Engineer: A leucine sits between a glutamate and a proline in a loop of our target, the AgmX/PglI C-terminal domain-containing protein from Sandaracinus amylolyticus. The binder is a nanobody, numbered sequentially along its chain.

The target sequence, possibly one domain of the protein, is MLALALALVSLARADVPPPRPWYALVVREVRVVEAHAPTEDRDRAVLDVHRAMAGFVERVERCARDHGAGAEQGIVRARVRFDRSELPTRTSVVESTLGSAHRACVAEVLPSLAMRPAPRGDVTLDVVIASERRFAW

The starting nanobody is EVQLVESGGGLVQAGGSLRLSCAASGSISGFSVRRWYRQAPGKQRELVASINSLGDTHYVDSVKGRFTISRDNAENTLYLQMNSLKPEDTAVYYCWDLDLTDDDEDYWGQGTQVTVSS

The two are predicted to dock like this:
Amino acid sequence: MLALALALVSLARADVPPPRPWYALVVREVRVVEAHAPTEDRDRAVLDVHRAMAGFVERVERCARDHGAGAEQGIVRARVRFDRSELPTRTSVVESTLGSAHRACVAEVLPSLAMRPAPRGDVTLDVVIASERRFAW
Amino acid sequence: EVQLVESGGGLVQAGGSLRLSCAASGSISGFSVRRWYRQAPGKQRELVASINSLGDTHYVDSVKGRFTISRDNAENTLYLQMNSLKPEDTAVYYCWDLDLTDDDEDYWGQGTQVTVSS
Repeated sequence: MLALALALVSLARADVPPPRPWYALVVREVRVVEAHAPTEDRDRAVLDVHRAMAGFVERVERCARDHGAGAEQGIVRARVRFDRSELPTRTSVVESTLGSAHRACVAEVLPSLAMRPAPRGDVTLDVVIASERRFAW
Repeated sequence: EVQLVESGGGLVQAGGSLRLSCAASGSISGFSVRRWYRQAPGKQRELVASINSLGDTHYVDSVKGRFTISRDNAENTLYLQMNSLKPEDTAVYYCWDLDLTDDDEDYWGQGTQVTVSS
């Protein structure tokens, strides 16, 4: 009978398609690590970097895809220093659990994070970016 | 080791143009960020323009629309086209390179003088 055949095949999966995972980069953290600059400059650095981060993660995703990155979950922890400059004067990837394409692309795009106007001293930030699993519906 | 040598500076009247070049010795990796900085007498060194290997550019507001940064990877050369020059553009201009294969290594040129007379 039609009902038995449908019950055996579809009971565990009735009319709900399985979620299809994809991965998106998101900003987990932007935090001042060290500053020798007025308080308003350090507070503004966090805001400016957060404001820039949507464009930053999109560019990292495109770069990583172009360099053959697959679907993967993980983080990149980066450090950025603004020393009297509206662009970083020093950048580094402190830690990465993502593959080499993601790591290299973060390093490439990191120096383009901007702070406007430039700080009147130096400000160092940690930035944590995660590749997180999402589901399409 | 990378050595950077600037050229193309000089004296020019306000409204004029100059093109600065920065030749790099040695091989520059495909993952690098290159910039121009300047230092006017009595002032701290300031960013002018930046370009990365993806083709993204950045200009400080005071030069936006007047200056154009570009790079020629085959010739290992960085350029700064400076148009509509003003007396406040007078400074020593420095080439800067960050090698992203080693995030902690950056290189500076010796500088070239640009003087804009009114």

What surrounds that leucine?

Analyst: It is the target's L87, in the loop from R84 to P88. The site also includes a strand from T89 to S92, the helical residues R59, E108, P111 and S112, and the loop residues A114 and R116. All structures and binding outcomes here are computed, and none has been measured.

Engineer: What does S53Y do in CDR2?

Analyst: Predicted affinity is far lower. The binder's S53 hydrogen-bonds to the target's E108 through both side chain and backbone, while the tyrosine variant finds no reliable binding position. The ring probably cannot fit where the small hydroxyl does.

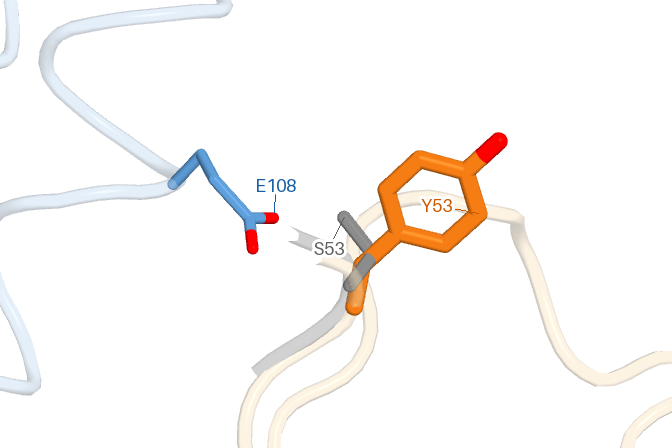
The S53Y replacement beside target E108, with the old side chain gray, the new one orange and target residues blue. Each close-up shows one of several predicted models, with close polar atoms joined by dashes; a bond that most other predictions lack is treated as absent in the text.

Engineer: And R35L, in CDR1?

Analyst: The modelled interface deteriorates sharply. R35 lies against the target's L87 and hydrogen-bonds to the backbone of P88 and P111. Leucine keeps some hydrocarbon surface but has no side-chain donors, which may explain why no dependable complex emerges.

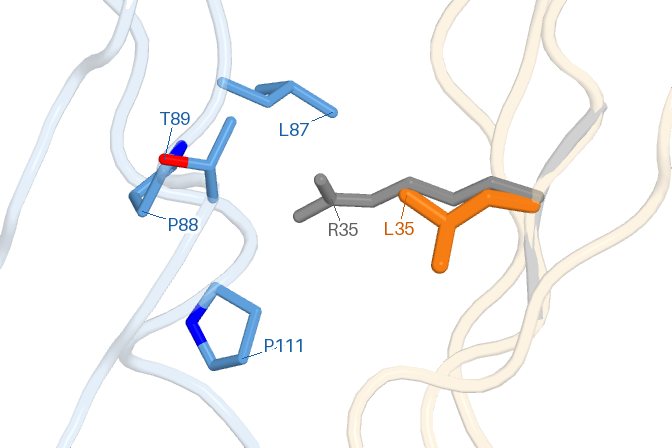
R35L laid onto the earlier design's pose, with target L87, P88, T89 and P111.

Engineer: How does N52L fare in CDR2?

Analyst: Predicted affinity is lower. Asparagine only grazes the target's E108, and leucine brushes R59, E108 and S112. Elsewhere, the binder's L54 gains a backbone hydrogen bond to E108, but its D61 loses a salt bridge to the target's R116. A hydrophobic group may sit poorly among these polar neighbours.

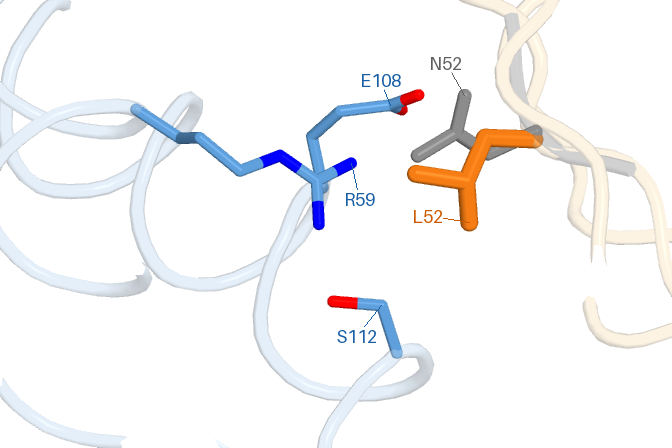
N52L with target R59, E108 and S112.

Engineer: What about R35V?

Analyst: It gives much lower predicted affinity, with no trustworthy docking. Short, nonpolar valine presumably cannot reach the target backbone at P88 and P111, and could not replace arginine's hydrogen bonds if it did.

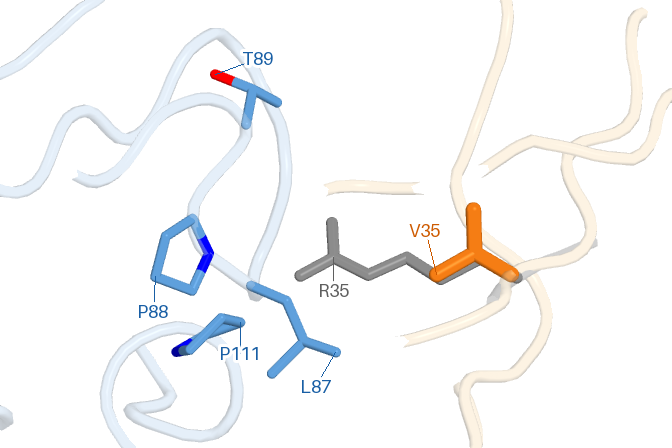
R35V laid onto the earlier design's pose, near target L87, P88, T89 and P111.

Engineer: What happens with N52F?

Analyst: The modelled interface deteriorates. Where asparagine hardly meets the target, phenylalanine rests against L87, P111 and S112, but the binder's S53 loses its backbone hydrogen bond to E108. As with leucine, extra hydrophobic bulk here seems to disturb contacts elsewhere.

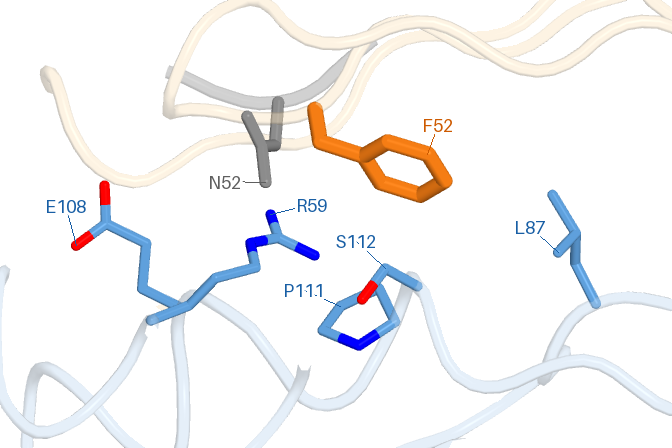
N52F among target R59, L87, E108, P111 and S112.

Engineer: Staying in CDR2, what of H58R?

Analyst: Predicted affinity is lower by a wide margin. Histidine hydrogen-bonds to the target's E86 and presses against both E86 and L87. Arginine might seem a natural partner for glutamate, yet the variant has no convincing bound arrangement. Ring shape may matter more here than charge.

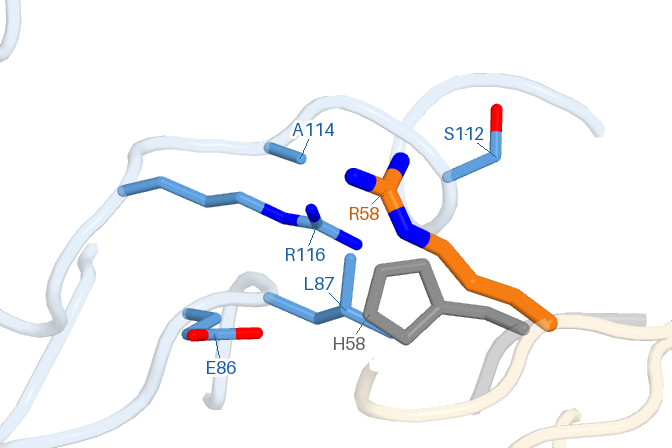
H58R with target E86, L87, S112, A114 and R116.

Engineer: And Y59H, next door?

Analyst: Predicted affinity is essentially unchanged. The binder's tyrosine only skims the target's E86 and R116, and histidine skims R116 alone, so little appears to be at stake. The starting design remains the current lead.

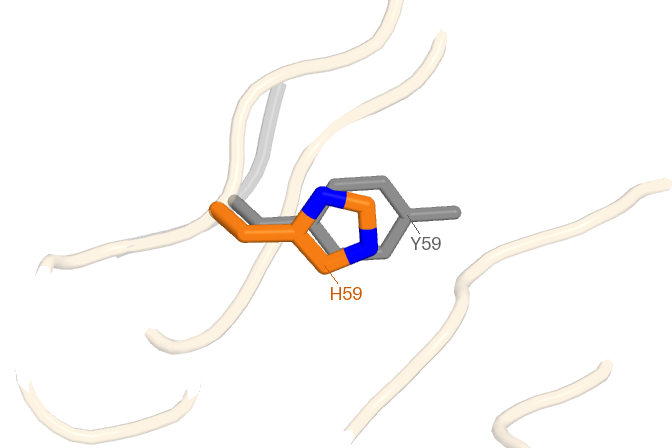
Y59H, with no target residue close enough to be drawn.

Engineer: What does L54K do in the same loop?

Analyst: The modelled interface holds about level, and the replacement is not kept. Leucine leans on the target's E108, whereas lysine forms a salt bridge with it. The binder's K64 also escapes a like-charge encounter with the target's R116, but S53 loses both hydrogen bonds to E108. The gains and losses plausibly cancel.

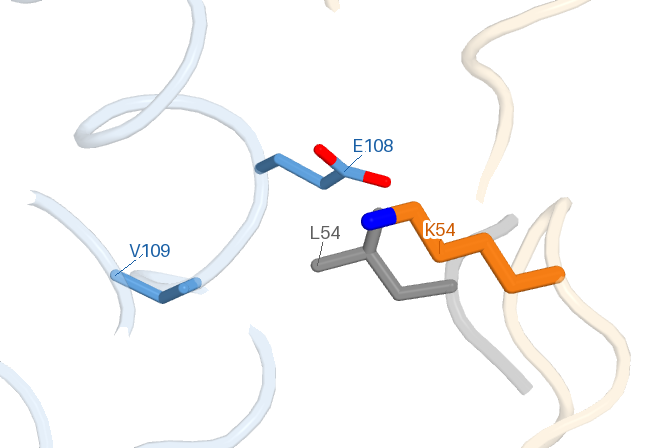
L54K beside target E108 and V109.

Engineer: How about D56N, also in CDR2?

Analyst: Predicted affinity is far lower. The binder's D56 sits against the target's R59 in a salt bridge, and the asparagine variant cannot be placed with confidence. Because the two side chains are almost the same size, the missing negative charge is the likely cause.

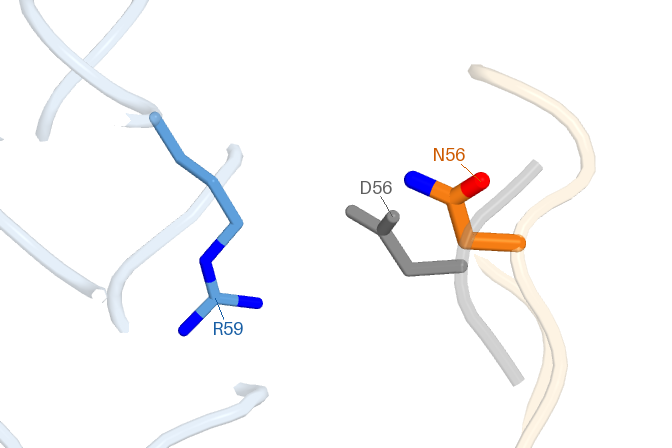
D56N next to target R59.

Engineer: Back in CDR1, what comes of F31S?

Analyst: The modelled interface improves, and this becomes the current lead. Phenylalanine lies against the target's H67 and A104, while serine makes only glancing contact with E108. The contacts do not explain the gain, though removing the ring might let the loop settle more easily.

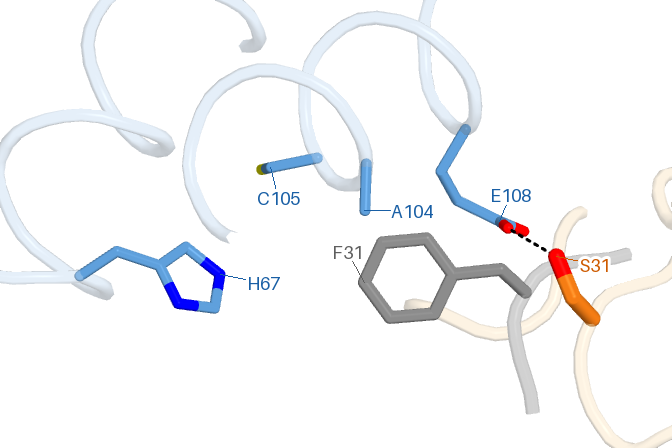
F31S with target H67, A104, C105 and E108.

Engineer: With S31 in place, what does H58Y do?

Analyst: Predicted affinity is higher, so Y58 joins S31 in the current lead. Like histidine, tyrosine hydrogen-bonds to the target's E86 and covers L87, and it also reaches A114. The binder's framework residue Y37 gains a hydrogen bond to the target's S85. A larger ring with a polar tip appears to suit this mix of acidic and hydrophobic surface.

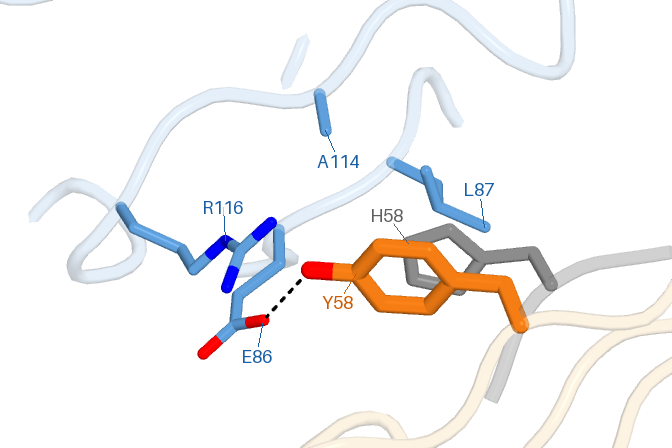
H58Y with target E86, L87, A114 and R116.

Engineer: What does R35P do to that design?

Analyst: The modelled interface deteriorates severely. The nanobody docks differently, with proline against the target's own L47 in place of arginine's contacts with L87, P88 and P111. Like leucine and valine, proline cannot supply those hydrogen bonds, and it may also distort the binder's backbone.

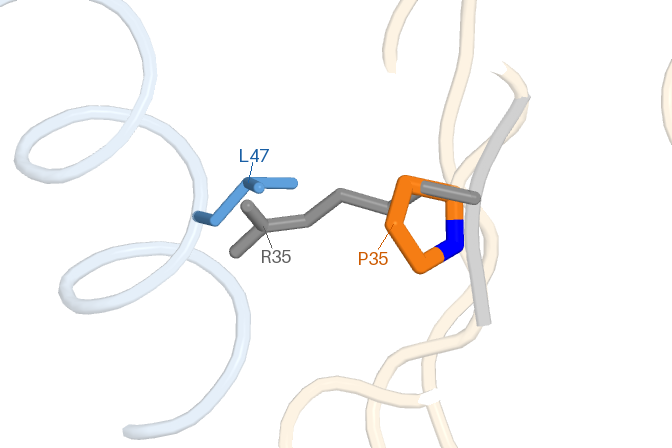
R35P with the old binder laid onto the new pose, showing target L47.

Engineer: And Y58R?

Analyst: Predicted affinity is again much lower with arginine at this position. Tyrosine engages the target's E86, L87 and A114, while the variant yields no credible complex. A long, flexible cation seems a poor substitute for either ring, perhaps partly because the target's positive R116 is nearby.

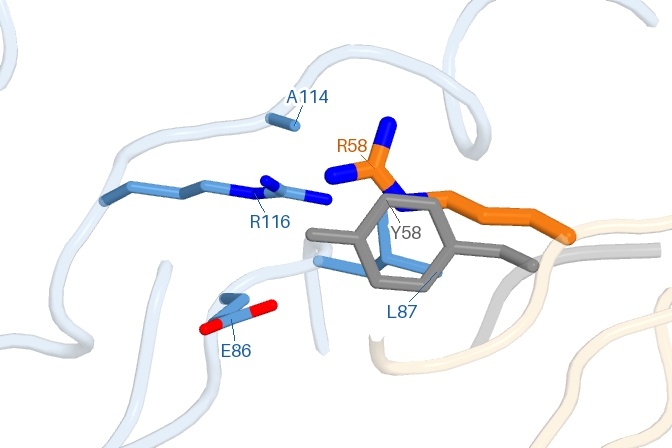
Y58R near target E86, L87, A114 and R116.

Engineer: In CDR3, how does L98Y turn out?

Analyst: The modelled interface improves, and the current lead now carries S31, Y58 and Y98. Leucine scarcely reaches the target's T89 and T91. Tyrosine lies against R90 and hydrogen-bonds to the backbone of T91, and the binder's D106 also comes against R90. Tyrosine's length and hydroxyl probably let it engage this strand more fully.

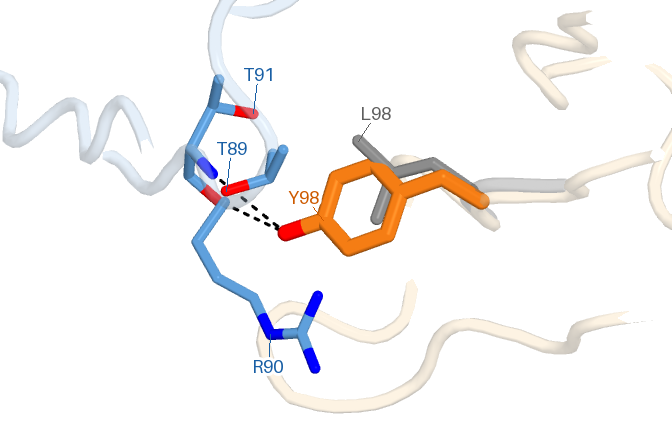
L98Y beside target T89, R90 and T91.

Engineer: What about Y58I?

Analyst: This step gives lower predicted affinity. Isoleucine keeps contact with the target's L87 and adds S112, but gives up A114 and E86, including the hydrogen bond. The binder's V60 also leaves E86, and its D106 loses both contact and salt bridge with R90. New bonds from the binder's Q44 to the target's P119, and from its R45 to the target's D83, apparently do not compensate. Hydrophobic contact alone seems insufficient here.

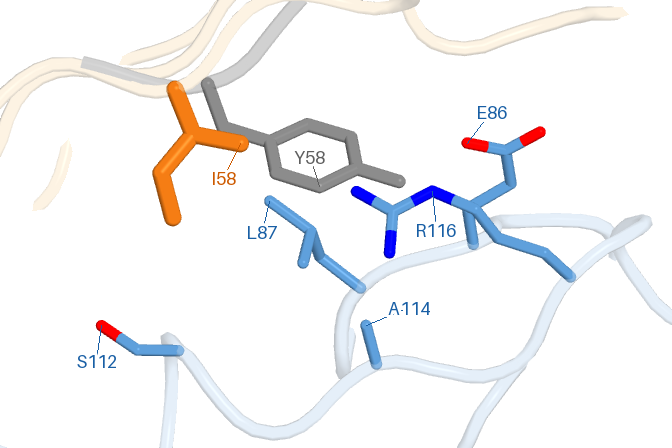
Y58I with target E86, L87, S112, A114 and R116.

Engineer: What follows from L100R in CDR3?

Analyst: The modelled interface deteriorates. Leucine rests on the target's P111. Arginine keeps that contact and adds contact with A107, a hydrogen bond to its backbone and a salt bridge to E108. These additions do not explain the decline, but confining a flexible, charged side chain may cost more than they return.

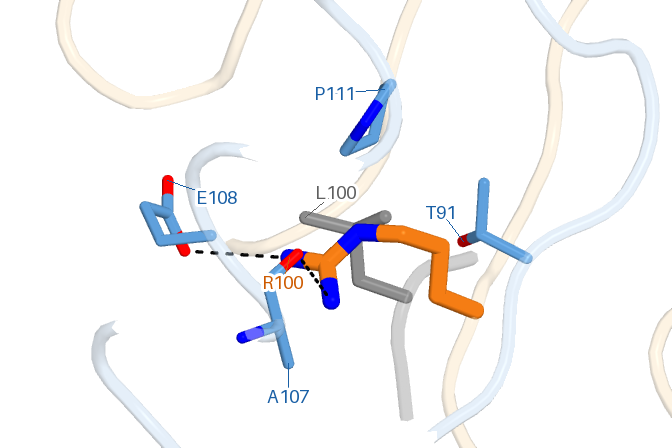
L100R with target T91, A107, E108 and P111.

Engineer: And D103P, further along CDR3?

Analyst: Predicted affinity stays about the same, so the current lead keeps D103. Aspartate and proline both sit against the target's S92, suggesting that this contact does not need a charge.

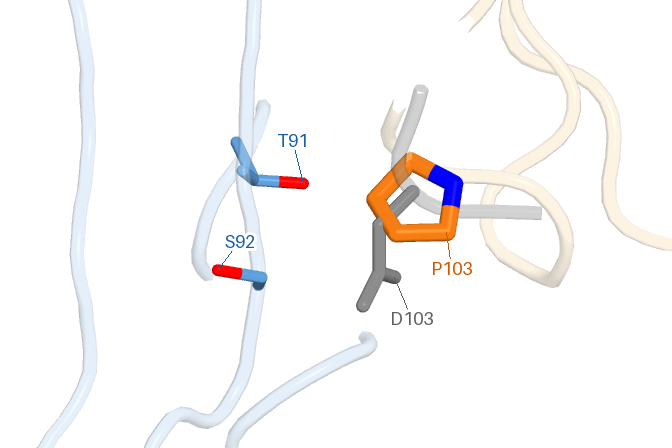
D103P beside target T91 and S92.

Engineer: Which design is best overall?

Analyst: The one carrying F31S, H58Y and L98Y. Its predicted affinity is far higher than the starting nanobody's, and its interface is modelled with confidence.

Its sequence is EVQLVESGGGLVQAGGSLRLSCAASGSISGSSVRRWYRQAPGKQRELVASINSLGDTYYVDSVKGRFTISRDNAENTLYLQMNSLKPEDTAVYYCWDYDLTDDDEDYWGQGTQVTVSS

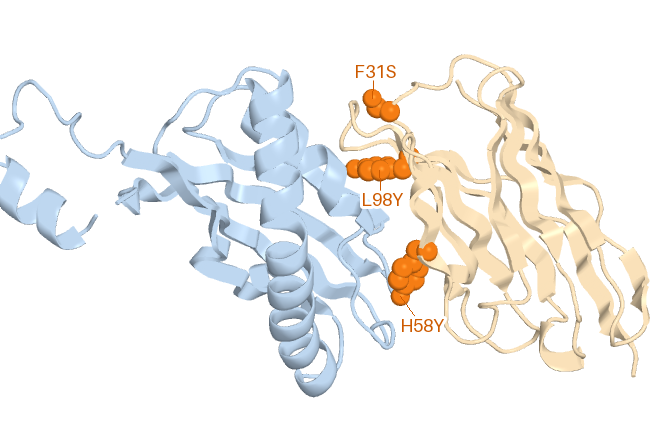
The whole final complex, with the target pale blue, the binder pale orange and the side chains that differ from the start as orange spheres.

Engineer: So what does this target want from a binder?

Analyst: The predictions favor arginine at binder position 35, bonding to the target backbone at P88 and P111, and a negative charge at 56, facing the target's R59. They favor tyrosines at 58 and 98, where each combines a ring with a hydrogen bond: one at the target's E86 and L87, the other at R90 and T91. Around these, the binder's V33 and L100 cover the target's P111, its D106 pairs with R90, and framework residues Y37, Q44, L47 and V60 line the loop from R84 to L87.

They also favor keeping binder positions 31, 52 and 53 small and polar, while 54, 59 and 103 tolerate the replacements tried. They argue against nonpolar residues at 35, a neutral amide at 56, arginine or isoleucine at 58, and arginine at 100. An added salt bridge does not by itself raise predicted affinity against this target.